The nanobody covered one face of the bacterial very short patch repair endonuclease, a DNA repair enzyme. That face consisted of a helix bearing several arginines and an adjacent loop containing glycine, proline and cysteines. All structures and binding effects described here were calculated, and none was measured.

Target sequence: MADTFSAEQRSEIMRRVRGRDTSAEWRLRRALWARGLRGYRIDSRRLPGRPDAAYSRWKLAIFVDGCFWHGCPDHCRMPNSNRAYWEAKIGRNIARDRRTDAELASMGWRVLRIWEHEVKADPAAAAMKAERALRRQKAILHSK

Starting nanobody: EVQLVESGGGLVQAGGSLRLSCVASGIKHSINAYAWYRQPPGNERDWVATIVFSVIEYADSVKGRFTVSRDNAKNTLYLQMNSLEPEDTATYYCWDRYSDIWGQGTLVTVSS

Computed backbone of the complex, before any changes:
Amino acid sequence: MADTFSAEQRSEIMRRVRGRDTSAEWRLRRALWARGLRGYRIDSRRLPGRPDAAYSRWKLAIFVDGCFWHGCPDHCRMPNSNRAYWEAKIGRNIARDRRTDAELASMGWRVLRIWEHEVKADPAAAAMKAERALRRQKAILHSK
Amino acid sequence: EVQLVESGGGLVQAGGSLRLSCVASGIKHSINAYAWYRQPPGNERDWVATIVFSVIEYADSVKGRFTVSRDNAKNTLYLQMNSLEPEDTATYYCWDRYSDIWGQGTLVTVSS
């Protein structure tokens, strides 16, 4: 007997949930560069949650939240079968995001989370959100 | 449009209890991911607790003293706060993850 999902279905699901280098992350990074918001790091393994872009000087961490694993109501299409299993897995990811944000905050970092679909729809607008967050951080740190 | 209204704050003696409510309206989505945050005077907002489906997590500083619950029929989130300490003094906010909407906040003052 096959489990709840076929091998092909399981492979597709795992592809959707893998990887830091999706097209949304690259679109955001290009938009950041185009706005002159350079100087970020893209592989900050020392930071909780491994932000998709990190500005260490200004302590701003940016995550692009994948719509499936981070529970976007418009785009998180859970399989109908085995619903409790998927709710528990996705629910833990969403709850962990809050703990990750708190860990970063305790280290003095501000966190900006942008949905994958927002970045794909309008990378320039997503970069503007990052610019506003950077301005806020610069103001806070300069007041020191 | 999502709106969140907190209530139940007030002045309480150390060791006392309060129950906060957050009434949500305008919810259009099947995923319910809410959190409680608090902002002590002069400080940044701190995460307190999260509820997503049946998954509940608490910050270490409140674990064992605070309890989150939800009444879906009333679209209301609750925060039961027991064994309150002066360090719990803050404005408490509920937050909707999807819309990134915050309530106006309700002030809790714990006196020694």

Residues are numbered sequentially along each chain, without an antibody numbering scheme. Each candidate was built from the reference, the best design up to that point, and compared with it.

The first candidate, V55->L, enlarged a CDR2 valine that rested against G91 and R92 of the target helix. It was predicted to bind much more weakly, and no reliable binding mode emerged. Glycine lets a neighbouring side chain approach the helix closely, and leucine may have been too long for that fit.

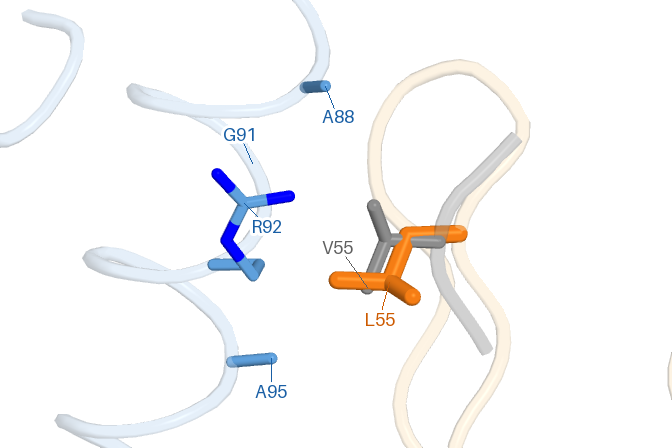
V55->L near target A88, G91, R92 and A95, with the old side chain in gray, the new one in orange and target residues in blue. Throughout, dashed lines are the polar contacts of just the one model drawn; the text counts only contacts that most of the models share.

H29->N + A33->L + V52->T + R97->Y spanned all three CDRs. On the target, H29 had touched P73, A33 had grazed I94, V52 had met G91 and I94, and R97 had paired with D65 and lain against W115, near R98. The candidate ranked worse. Its placement was uncertain, and no single substitution could be blamed.

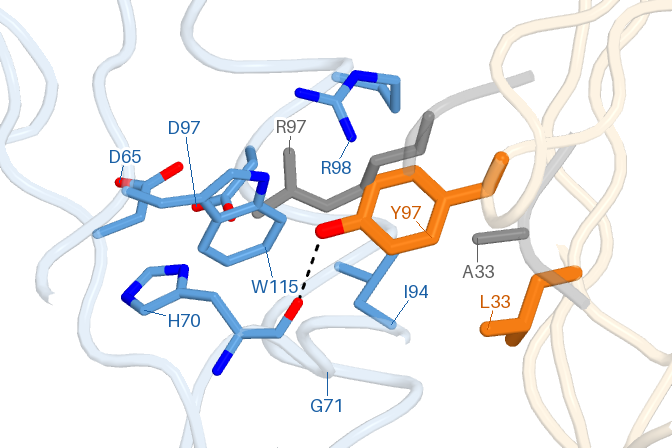
R97->Y and A33->L with target D65, I94, R98 and W115.

H29->Y exchanged the CDR1 histidine beside target P73 for a larger ring. Predicted affinity was higher, and this became the reference. The tyrosine kept the P73 contact, while binder I31 gained one with target M78. Aromatic rings pair well with proline, although the benefit may have come from a resettling of CDR1.

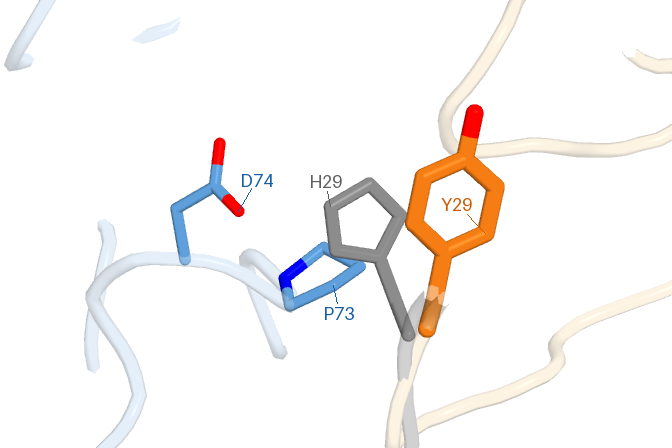
H29->Y beside target P73 and D74.

Y34->M replaced a CDR1 tyrosine with no lasting target contact. The substitution was predicted to be severely damaging. Methionine made no steady contact either, but binder I31 lost target G71, C76 and M78, suggesting that the tyrosine had supported the loop from within the nanobody.

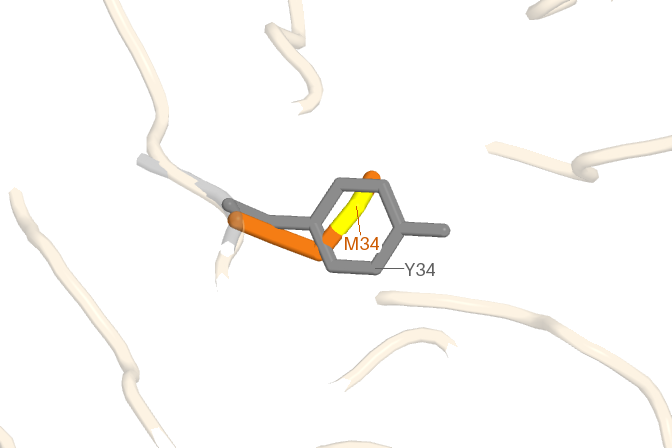
Y34->M, with no target residue near enough to be drawn.

In I31->T + T50->I + F53->K + E57->Q, the outgoing residues all touched the target: I31 at G71, C76 and M78, T50 at A95 and R98, F53 at M78 and E87, and E57 at A95 and, through a salt bridge, R99. Predicted affinity was lower. The nanobody shifted, leaving T31 only brushing P73, I50 against G91 and A95, K53 between E87 and the like-charged R83, and Q57 hydrogen-bonded to the A88 backbone. The loss of both hydrophobic contacts and the salt bridge plausibly contributed.

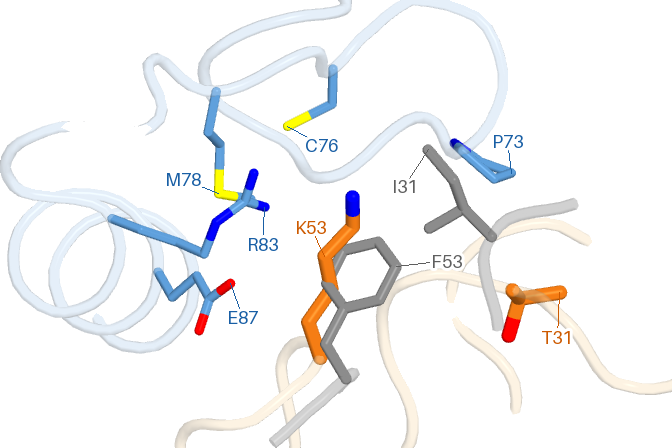
F53->K and I31->T near target P73, M78, R83 and E87, with the old binder laid onto the new pose.

E57->D shortened the CDR2 acid that touched target A95 and paired with R99. This was predicted to be advantageous and was carried forward. Aspartate gave up A95 but retained the salt bridge, perhaps holding it with less flexibility to lose on binding.

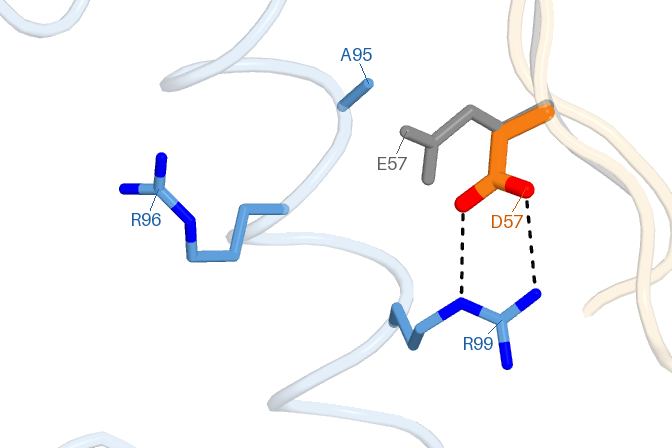
E57->D with target A95, R96 and R99.

Y29->H + S30->R + I56->T + Y98->N altered three positions that had no steady target contact in this reference, together with CDR3 Y98, which lay along target G71, C72 and P73 and hydrogen-bonded to the G71 backbone. The candidate was predicted to bind more tightly and became the reference. H29 and N98 both touched P73, R30 approached the like-charged R83, and T56 stayed clear of the target. Binder R97 traded its D65 salt bridge for hydrogen bonds to the H70 and G71 backbone and a contact with I94. The smaller residue at 98 may have made room for this, but the four substitutions could not be credited separately.

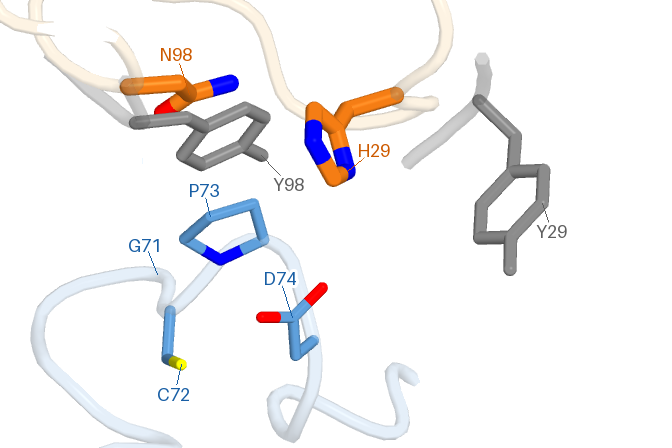
Y98->N and Y29->H along target G71, C72, P73 and D74.

Y58->F removed the hydroxyl from a CDR2 residue whose backbone hydrogen-bonded to target R99. It was predicted to be tolerated, without benefit, so tyrosine was kept. The bond persisted, as expected for a main-chain interaction.

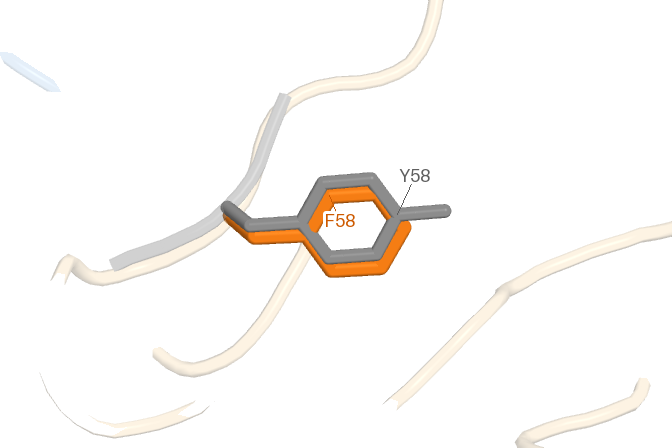
Y58->F, with no target residue within drawing distance.

F53->D put an acid in place of the CDR2 ring that lay against target M78 and E87. The candidate ranked far worse and could not be placed with confidence. Aspartate probably forfeited nonpolar contact with the methionine while bringing a negative charge toward the glutamate.

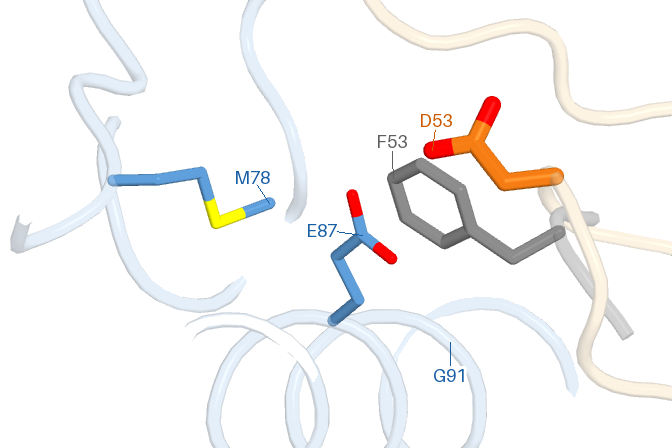
F53->D with target M78, E87 and G91.

V55->W introduced the largest side chain where valine now touched target A88, G91 and R92. Predicted affinity fell sharply. Tryptophan kept those contacts and added A95, but binder W47 lost R99 and A102, and T50 lost A95. As with leucine, excess bulk was the likely cause, here apparently levering neighbouring residues off the helix.

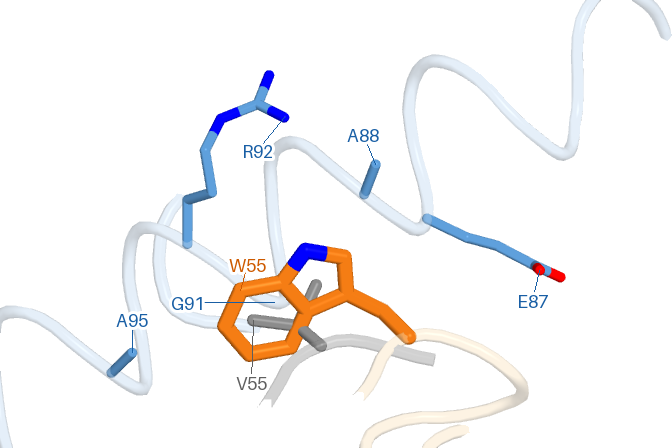
V55->W against target A88, G91, R92 and A95.

R30->I + Y58->L + R97->T + N98->Y changed the arginine near target R83, the tyrosine bonded to R99, the arginine bonded to H70 and G71, and the asparagine at P73. It was predicted to bind far more weakly. I30 had no steady partner, L58 kept the backbone bond and Y98 still met P73. T97, however, touched only R98, and binder I31 lost C76 and M78. A looser hold on the target loop was a plausible explanation.

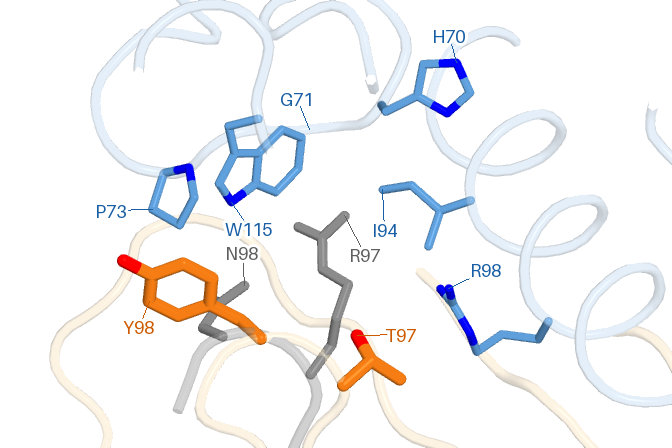
R97->T and N98->Y near target H70, G71, P73 and R98.

T50->W enlarged a CDR2 threonine seated against target A95 and R98. This was predicted to be highly damaging. Tryptophan retained only R98, while binder W47 lost A102, W95 lost R98, and D60 lost a salt bridge to R99. The indole seemed too large for this close-fitting position.

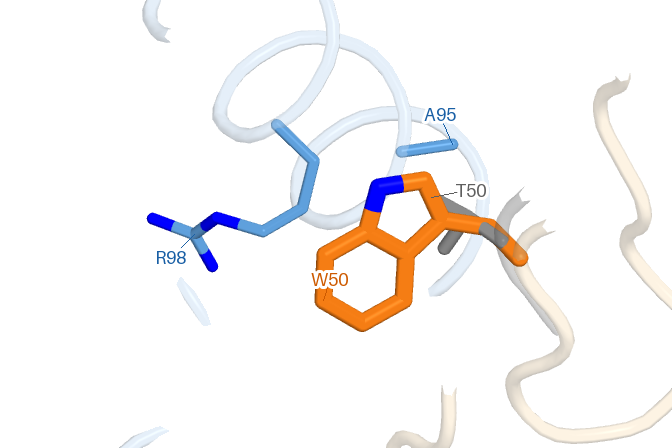
T50->W beside target A95 and R98.

A33->E + D57->Y + W95->L + R97->Y affected the alanine near target I94, the acid paired with R99, the CDR3 tryptophan against R98 and the arginine bonded to the target loop. The candidate ranked much worse, with no dependable model of the complex. Several interactions had been put at risk together, so the cause remained unresolved.

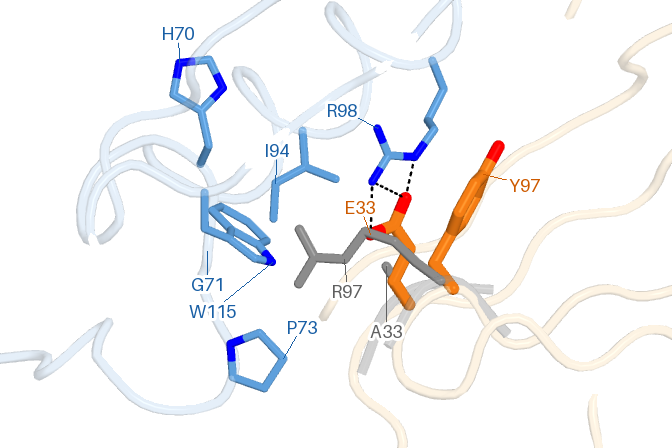
R97->Y and A33->E with target H70, G71, I94, R98 and W115.

In H29->Y + N32->I + T56->I + R97->Y, N32 and T56 had lacked steady partners, H29 had touched target P73, and R97 had bonded to H70 and G71 while contacting I94 and W115. Predicted affinity was lower. Y29 kept P73, and neither isoleucine engaged the target. Y97 retained H70, I94 and W115 and lay against R98, but lacked the G71 bond. Arginine's several hydrogen-bond donors may suit this backbone better, although that substitution was not isolated.

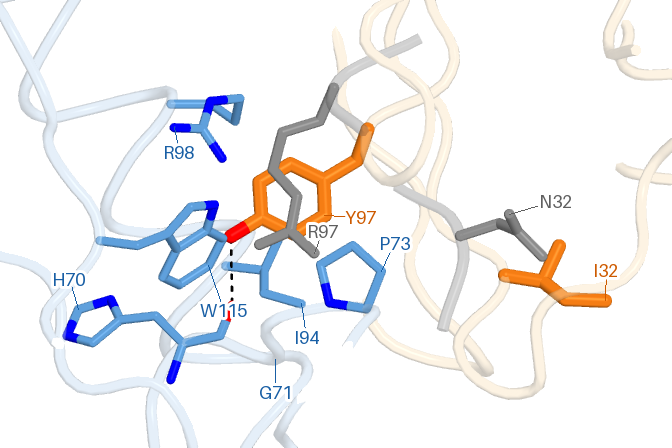
R97->Y and N32->I near target H70, G71, I94, R98 and W115.

A33->K + V55->I + R97->T + N98->D replaced the residues facing, respectively, target I94, the helix around G91, the H70 and G71 backbone, and P73. Binding was predicted to be much weaker, and the nanobody's position was poorly defined. Crowding at 55, loss of the arginine or a lysine beside nonpolar I94 could each have contributed.

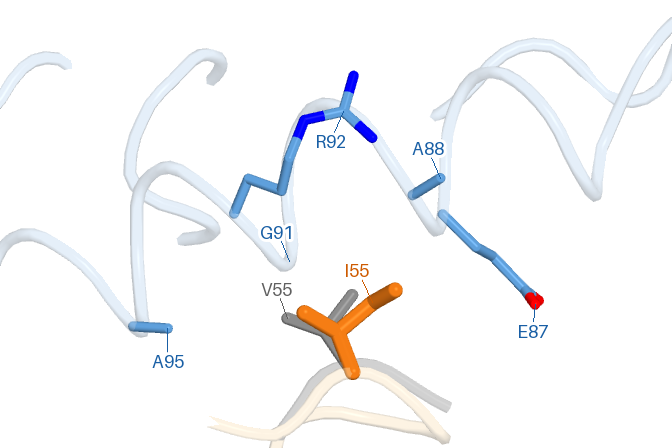
V55->I near target A88, G91 and R92, with the variant laid onto the earlier design's pose.

N98->I made the CDR3 residue beside target P73 hydrophobic. The candidate ranked worse. Isoleucine touched G71 as well as P73, and binder A33 met I94, but I31 lost M78 and R97 returned to D65, abandoning both backbone bonds. Tyrosine at 98 had accompanied the same D65 pairing, suggesting that a bulkier residue competed with the arginine for the loop.

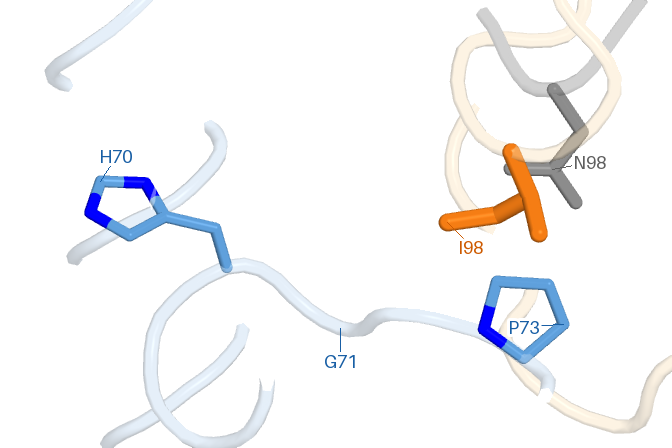
N98->I with target H70, G71 and P73.

H29->S removed the ring that touched target P73. Predicted affinity was essentially unchanged, and histidine was retained. Serine scarcely reached the proline, implying that this contact contributed little in this reference.

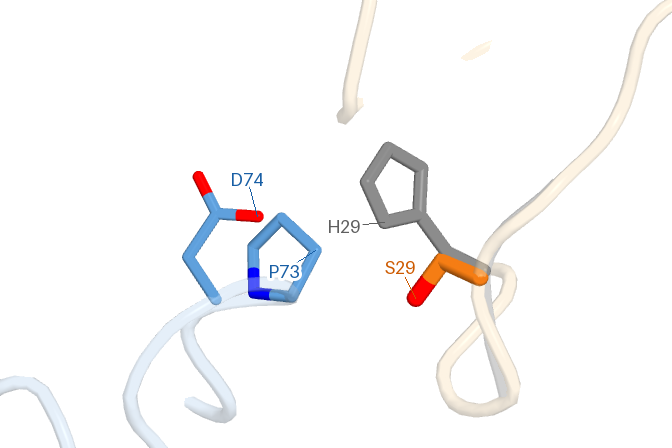
H29->S beside target P73 and D74.

The best design overall carried S30->R + I56->T + E57->D + Y98->N, with position 29 back at its original histidine. It ranked far better than the starting nanobody, and its interface was modelled with confidence.

Final nanobody: EVQLVESGGGLVQAGGSLRLSCVASGIKHRINAYAWYRQPPGNERDWVATIVFSVTDYADSVKGRFTVSRDNAKNTLYLQMNSLEPEDTATYYCWDRNSDIWGQGTLVTVSS

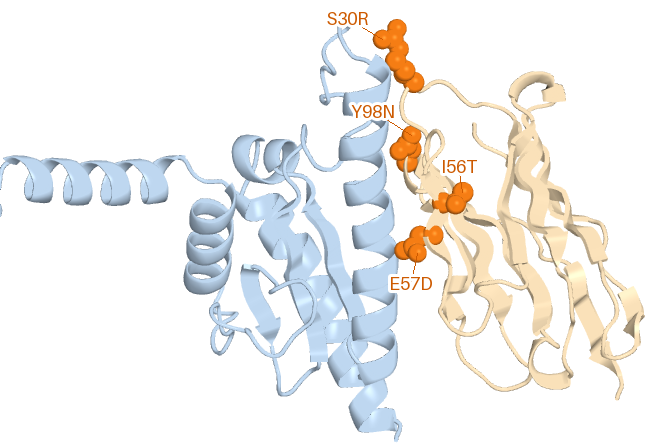
The final complex, with the target in pale blue, the binder in pale orange and the side chains that differ from the start as orange spheres.

Along the target helix, the predictions favored a close fit by compact side chains, with binder T50, V52 and V55 covering the stretch from A88 to R98. They favored a short acid at 57 opposite target R99 and the ring of F53 against M78, while W47 and W95 lay against the helix arginines in the best model. At the target loop, the preferred arrangement was hydrophobic I31, apparently supported by Y34, and R97 bonded to the H70 and G71 backbone beside a small, polar N98. The evidence for R97 came only from combined substitutions. Position 29 accepted varied side chains, and 58 did not need its hydroxyl. The predictions argued against added bulk at 50 or 55, an acid at 53, methionine at 34 and isoleucine at 98, even where the new side chain itself made additional contacts.